# Fitting a nanobody to a bacterial ACT domain

A phenylalanine stands out on one strand of the target, a bacterial ACT domain-containing protein, with hydrophobic neighbors and charged residues nearby. The binder facing it is a nanobody (VHH). Every structure and outcome here is a computer prediction, not a measurement.

Target sequence: MTVKQISVFVENKAGKLAELTEYLHEQEIDMRALSIAETQDFGIVRIIVDDAYKTSCILKEAGYVASITPVLAVEMPDEPGSLFKILKILGDGNVNLEYMYAFLTRKEDTAYMVLRVEDNEKAADILSKSGIHTICQDAVANL

Starting nanobody: DVQLQASGGGSVQAGGSLRLSCVASQNISRTTFRGWYRQVPGSQRERVALINIDISNYAGSVEGRFTISRDNAKNSIYLQMNNLKPEDSAVYYCRAYYDSSYWGQGTQVTVSS

Folding the sequences together gives this model.
């Protein structure tokens, strides 16, 4: 099963990221995970939130360009080698990982990661066969 | 190096449509962004449309009329341009973005009233 990621287009100018995060705070949106990818001219802020559709609507009404992407969220032991194991499993299964980032989790010994791939079902199947399980959107609020 | 070949330009009457194509010499699926820019003589290149694996962005002047798309199997990006206006006349350039930018040679679009 997948989790909904919101991608937000942001100009690469001083203060623009702060404006976005301040706005989300004012709207009482809790970001469970965050990643920024940027070029010289612009960037993409990627976030995981509890209610992606509501948050996307709020952002669009404020004039942001935003999109929702289904991504995988996986649970792994927070120990050396866990990330390599996941990357090896995906590589052996001929699944290209476009990017990844971590959740802001409160649980000890457990890390949660966002994985962006082209084929979520293929990747989830490969991971499951190796004992790596995805979490669903409903679980995001409890992290 | 990645070579980009842009094509599909031409002359069209206002209200018409064109589809631009840009073919890369090798796989560009891992680029952060791919896009189309345009330039009129004497002006800076302006961003028309960008596409990333997650999101697309359009200049306000073309939103709702232009659509950017990609076909990774063909190493291609496209720009479908509908309801063309004389203001859209320009040389159109495709761009692929890694650590640095790669540009196509441009294709002329001329829209007559």
């Amino acid at each position: 099963m997948t989790v909904k990621q919101i991608s937000v287009f942001v100009e690469n100018k001083a203060g623009k990221l702060a404006e976005l995060t301040e706005y989300l705070h004012e709207q009482e949106i809790d970001m469970r995970a965050l990643s920024i990818a940027e070029t010289q001219d612009f960037g993409i802020v990627r976030i995981i939130v509890d209610d992606a559709y509501k948050t996307s609507c709020i952002l669009k009404e404020a004039g942001y360009v935003a999109s929702i992407t289904p991504v995988l969220a996986v649970e792994m032991p927070d120990e050396p080698g866990s990330l390599f194991k996941i990357l090896k499993i995906l590589g052996d299964g001929n699944v290209n990982l476009e990017y990844m980032y971590a959740f802001l989790t409160r649980k000890e010994d457990t890390a949660y990661m966002v994985l962006r791939v082209e084929d979520n079902e293929k990747a989830a199947d490969i991971l499951s066969k190796s004992g790596i399980h995805t979490i669903c959107q409903d679980a995001v609020a409890n992290l | 190096d990645v070579q980009l070949q842009a094509s599909g330009g031409g002359s069209v009457q206002a209200g018409g449509s064109l589809r631009l194509s840009c073919v890369a010499s090798q796989n560009i699926s891992r680029t952060t962004f791919r896009g189309w820019y345009r330039q009129v003589p004497g002006s800076q290149r302006e961003r028309v449309a960008l596409i990333n694996i997650d999101i697309s962005n359009y200049a306000g002047s073309v939103e709702g009329r232009f659509t950017i798309s990609r076909d990774n199997a063909k190493n291609s990006i496209y720009l479908q341009m509908n309801n063309l206006k004389p203001e859209d006349s320009a040389v159109y350039y495709c761009r692929a973005y890694y650590d640095s930018s790669y540009w196509g040679q441009g294709t002329q679009v001329t829209v007559s009233s």

Numbering runs sequentially along each chain and follows no antibody scheme. All mutations are in the binder. Each candidate is built from and compared with the parent, the best design so far.

At the start, binder F33, L50 and Y97 surround that phenylalanine, target F42. The CDR2 loop lies across the target's strands, reaching from F9 to R116.

## Around target F42 and I44

Q: What does L50F, in CDR2, do?

A: Computed binding goes down, and the parent stays. L50 rests against target F9 and F42, and the phenylalanine keeps both while also reaching I44. New contacts appear elsewhere, but binder N52 leaves target I44 and binder D54 loses its hydrogen bond to target Q5. The larger ring may nudge CDR2 out of register, so touching more residues need not mean fitting better.

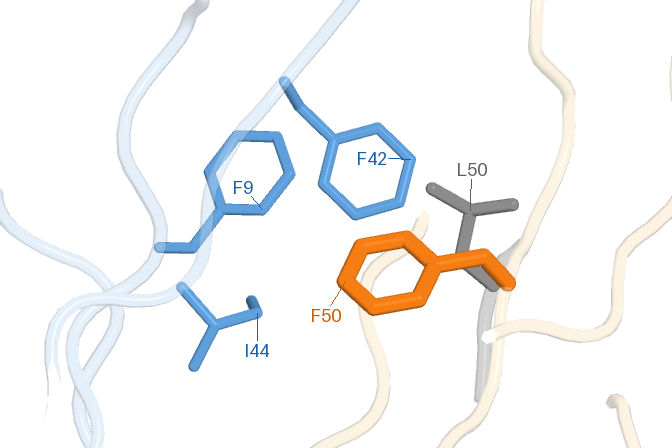
L50F beside target F9, F42 and I44, with the old side chain gray, the new one orange and target residues blue. Each close-up shows one of several predicted models, with close polar atoms joined by dashes; the text follows the consensus of the predictions, so the two can differ.

Q: How does F33N+I53R, spanning CDR1 and CDR2, fare?

A: It is predicted to bind far worse and is dropped. In the parent, F33 covers target T39, F42 and I44, while I53 lies against target E98 and R116. The candidate has no reliable docked structure. Losing an aromatic cover and placing a positive charge near R116 are both plausible costs, but they cannot be separated here.

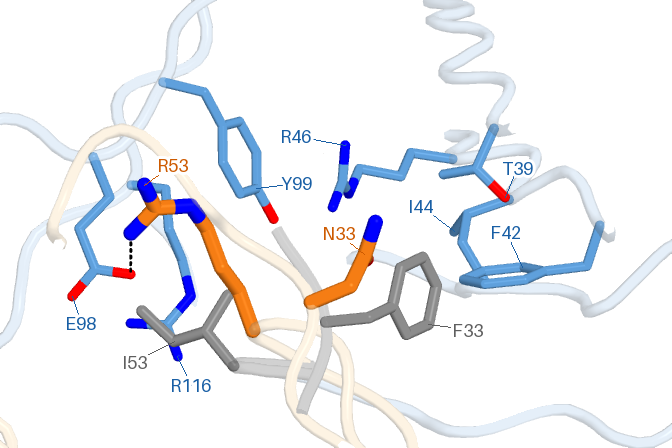
F33N+I53R with target T39, F42, I44, R46, E98, Y99 and R116.

Q: What follows from N52Y in CDR2?

A: The modelled interaction gets much weaker, so the parent stands. N52 touches target I44, whereas with tyrosine the nanobody finds no dependable placement. There may be too little room for a ring, or the loop may need asparagine to keep its shape.

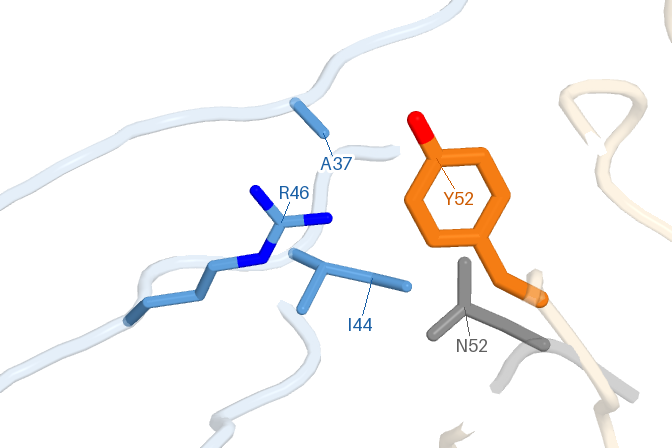
N52Y near target A37, I44 and R46.

## CDR3 and the aromatic patch

Q: What is the effect of Y97F+Y98E in CDR3?

A: The pair is computed to be favorable and becomes the parent. Binder F97 meets target T39 and F42 just as the tyrosine did, and binder position 98 has no lasting contact before or after. The gains are in CDR1, where R30 forms salt bridges with target E98 and E118, and T31 settles against target E98. A few contacts lapse, including binder N52 with target I44 and binder D54 with target Q5. An indirect adjustment of the loops may explain the result, but neither mutation can be credited alone.

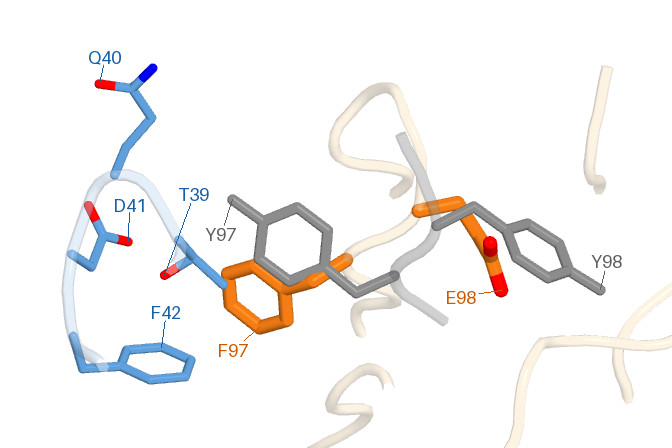
Y97F+Y98E with target T39, Q40, D41 and F42.

Q: How does L50K compare with this parent?

A: It is predicted to be severely damaging and is not kept. Leucine's contacts with target F9 and F42 give way to a complex that cannot be modelled with confidence. Lysine probably brings a charge between aromatic rings, where it would shed water without finding an acidic partner.

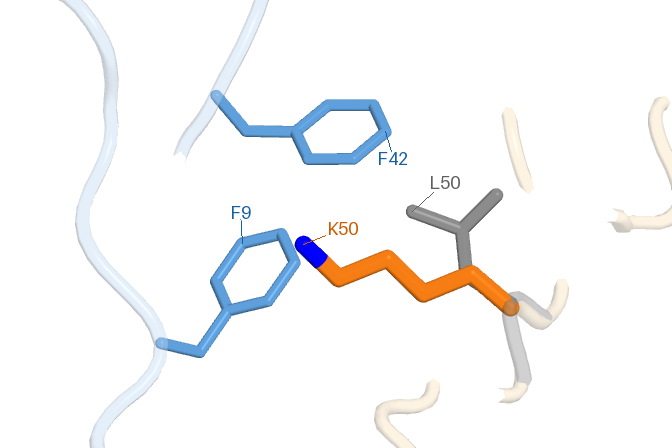
L50K laid onto the parent's pose, beside target F9 and F42.

Q: And L50Y?

A: Computed binding falls sharply, leaving the parent in place. Tyrosine still touches target F9 and F42, but binder F33 and framework R47 both lose their contact with F9, and R47 loses its salt bridge to target E11. Since phenylalanine, lysine and tyrosine all fall short, this position seems to suit a nonpolar side chain of moderate size.

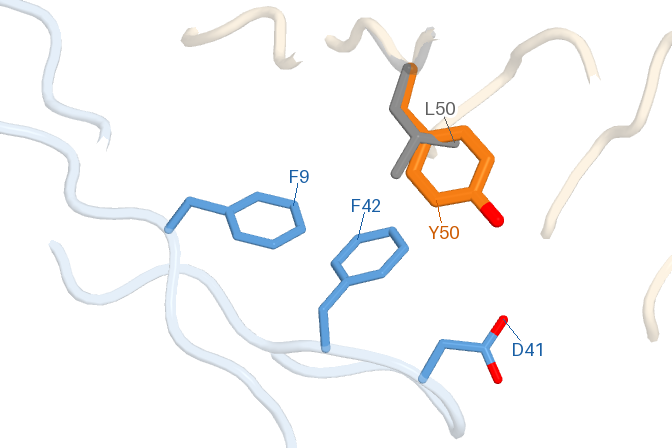
L50Y with target F9, D41 and F42.

## CDR2 beside target F9 and V65

Q: What happens with S56I+N57V?

A: The modelled interaction gets stronger, and both mutations are carried forward. Position 56 only grazes target V65, as serine or as isoleucine. V57 takes over asparagine's contact with target F9, while binder F33 leaves F9 and binder I55 leaves target S7. Nonpolar side chains plausibly suit this hydrophobic surface better than polar ones, though the share of each mutation is unknown.

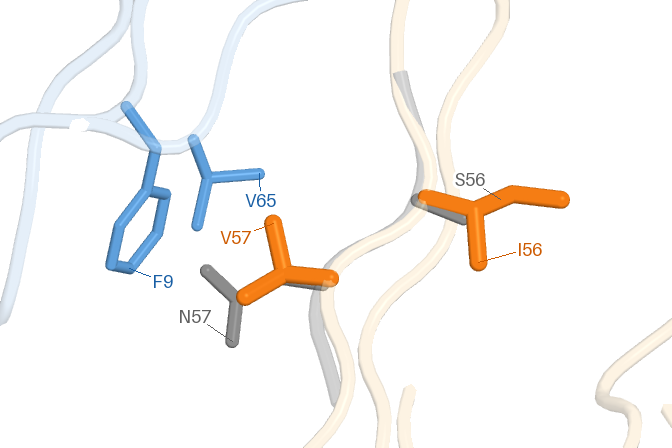
S56I+N57V beside target F9 and V65.

Q: What about I56V+V57F at the same positions?

A: This candidate is predicted to bind worse and is set aside. V56 skims target V65 as isoleucine did, and F57 touches V65 as well as F9. Binder Y37 also gains a hydrogen bond to target D41, and binder I55 regains target S7. The contacts do not explain the decline.

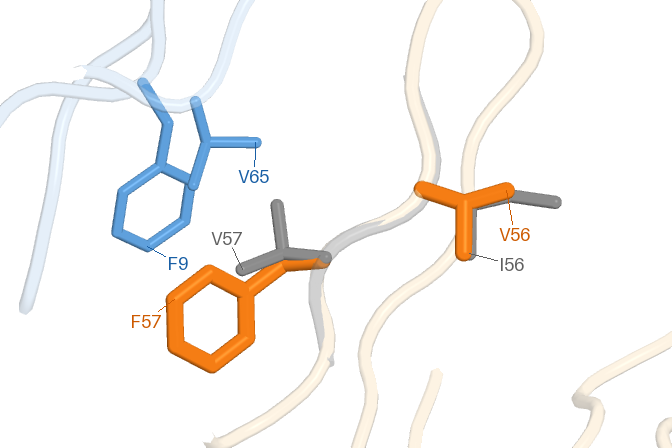
I56V+V57F beside target F9 and V65.

## The CDR3 flank and the charged patch

Q: What does S100D, in CDR3, do?

A: It is predicted to be tolerated, with essentially no change, and the parent is retained. Neither serine nor aspartate holds a contact with the target, and the only addition is binder R30 leaning on target E98. A charge this far from the target probably stays in water.

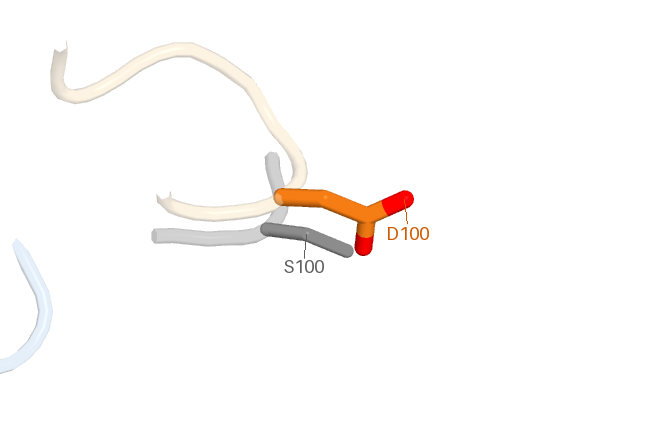
S100D, with no target residue close enough to be drawn.

Q: What is the result of D54S in CDR2?

A: Computed binding drops steeply, and the mutation is discarded. D54 forms salt bridges with target R46 and R116, hydrogen-bonds to and rests against target Y99, and makes a backbone hydrogen bond with target S67. With serine, no trustworthy complex emerges. A shorter, neutral side chain cannot balance the arginines, which suggests that the carboxylate anchors the loop.

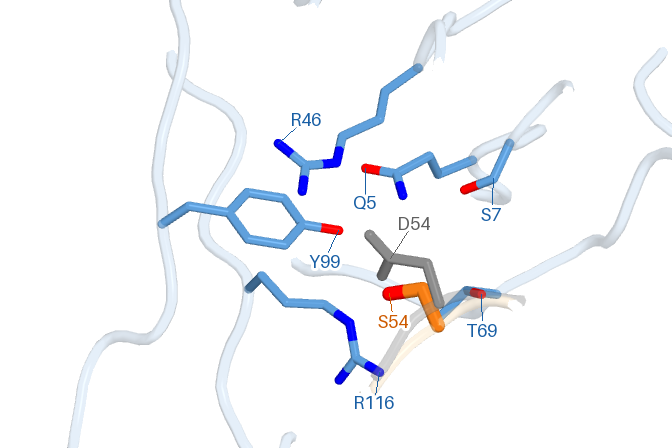
D54S laid onto the parent's pose, among target Q5, S7, R46, T69, Y99 and R116.

Q: How does F33I+I53R fare?

A: The combination is computed to be strongly unfavorable, so the parent stays. F33 covers target F42 and I44, but isoleucine reaches only F42. R53 keeps the old contacts with target E98 and R116, adding a salt bridge to E98 and a hydrogen bond to the backbone of target V117. It also brings its positive charge close to R116. Repulsion, thinner packing or both may outweigh the new bonds. I53R appears only alongside F33 mutations, so the blame cannot be divided.

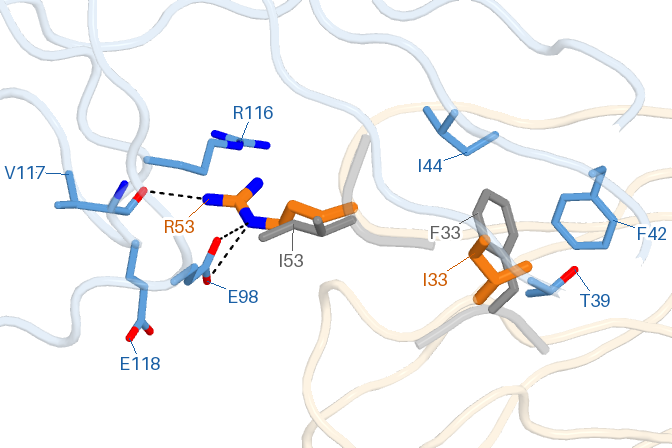
F33I+I53R with target T39, F42, I44, E98, R116, V117 and E118.

## The strand from target V65 to S67

Q: What comes of I55V+V57N in CDR2?

A: The candidate is predicted to bind much worse and goes no further. I55 spans target I44, V65, A66 and S67. The shorter valine touches S7 and I44 but leaves the V65 to S67 stretch, while N57 puts a polar amide back against target F9. Both changes plausibly reduce hydrophobic packing, and the loss of a single methyl group may matter in a close fit.

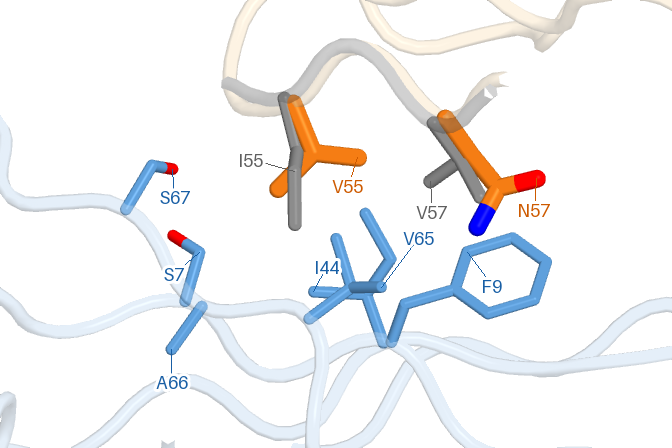
I55V+V57N with target S7, F9, I44, V65, A66 and S67.

Q: And I55R+V57F?

A: The modelled interaction weakens greatly, and the parent is unchanged. I55 and V57 lie on a largely nonpolar surface, and their replacements yield no convincing bound arrangement. F57 could dock in an earlier candidate, which casts suspicion on the long, charged arginine, although it is not tested alone.

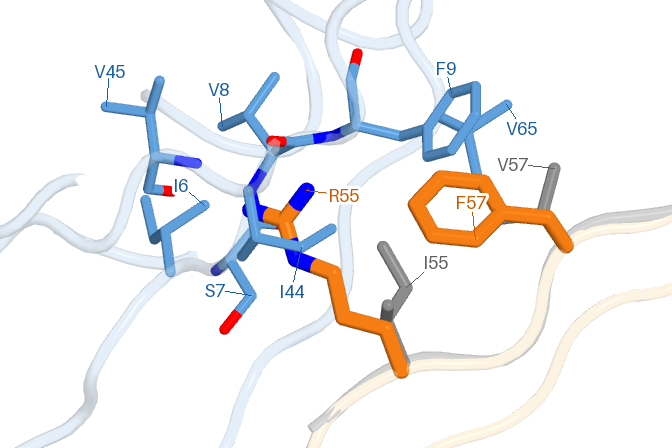
I55R+V57F laid onto the parent's pose, with target I6, S7, V8, F9, I44, V45 and V65.

## Charged pairs across the interface

Q: What does R95A, in CDR3, do?

A: It is predicted to be advantageous and becomes the parent. R95 forms a salt bridge with target D41, whereas alanine makes no persistent contact, and nothing else is gained. The contacts alone do not account for this. Possibly the bridge does not repay the cost of desolvating and immobilizing a large arginine.

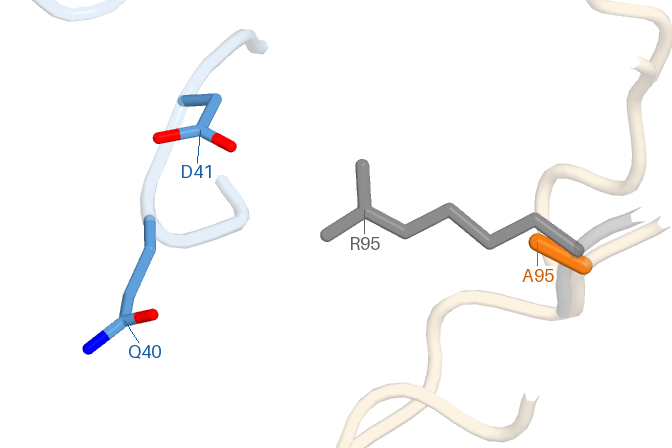
R95A near target Q40 and D41.

Q: How does L50F+D54E, in CDR2, compare?

A: Computed binding goes down a long way, and neither mutation is kept. F50 retains target F42 but loses F9. E54 keeps the contacts with target R46, S67 and Y99 and adds hydrogen bonds to Q5 and S7, yet loses the R116 salt bridge and the Y99 hydrogen bond. Binder I53 also loses its contact with target E98 and its backbone bond to R116, and binder R30 ends up near R116, a like charge. Glutamate's extra length may displace the loop, but L50F is already unfavorable alone in an earlier parent and may share the blame.

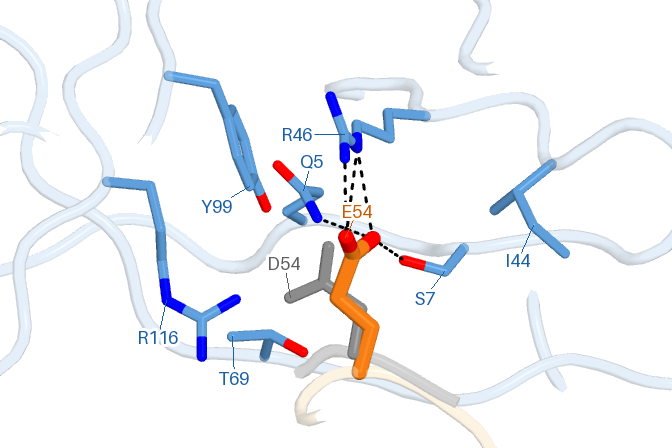
D54E among target Q5, S7, I44, R46, T69, Y99 and R116.

## What the target wants

The best design carries S56I+N57V+R95A+Y97F+Y98E. It is predicted to bind far better than the start, with a confidently modelled interface.

Final nanobody: DVQLQASGGGSVQAGGSLRLSCVASQNISRTTFRGWYRQVPGSQRERVALINIDIIVYAGSVEGRFTISRDNAKNSIYLQMNNLKPEDSAVYYCAAFEDSSYWGQGTQVTVSS

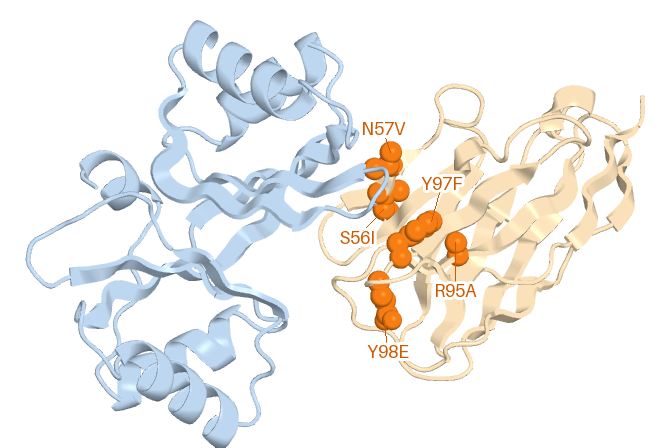
The final complex, with the target pale blue, the binder pale orange and side chains that differ from the start as orange spheres.

The predictions favor an aspartate at binder position 54, paired with target R46 and R116 and bonded to Y99. They favor closely fitted nonpolar side chains around it: I53 against target E98 and R116, I55 along V65 to S67, L50 on F9 and F42, and V57 on F9. Binder F33 and F97 supply aromatic cover for target F42. The evidence for positions 33, 53, 55, 57 and 97 comes only from paired mutations.

At the edges of the final model, binder R30 pairs with target E98 and E118, and binder R47 with target E11, though neither arginine is tested by mutation. Position 95 is predicted to do better with alanine than with its bridging arginine, and position 100 accepts serine or aspartate.

The predictions argue against rings at 50 or 52, charge in the hydrophobic patch, and losing the carboxylate at 54. More tentatively, they disfavor shrinking 33 or 55, lengthening 54, and placing a positive charge beside target R116. Added contacts alone are a poor guide here, since several candidates gain them and are still computed to bind worse.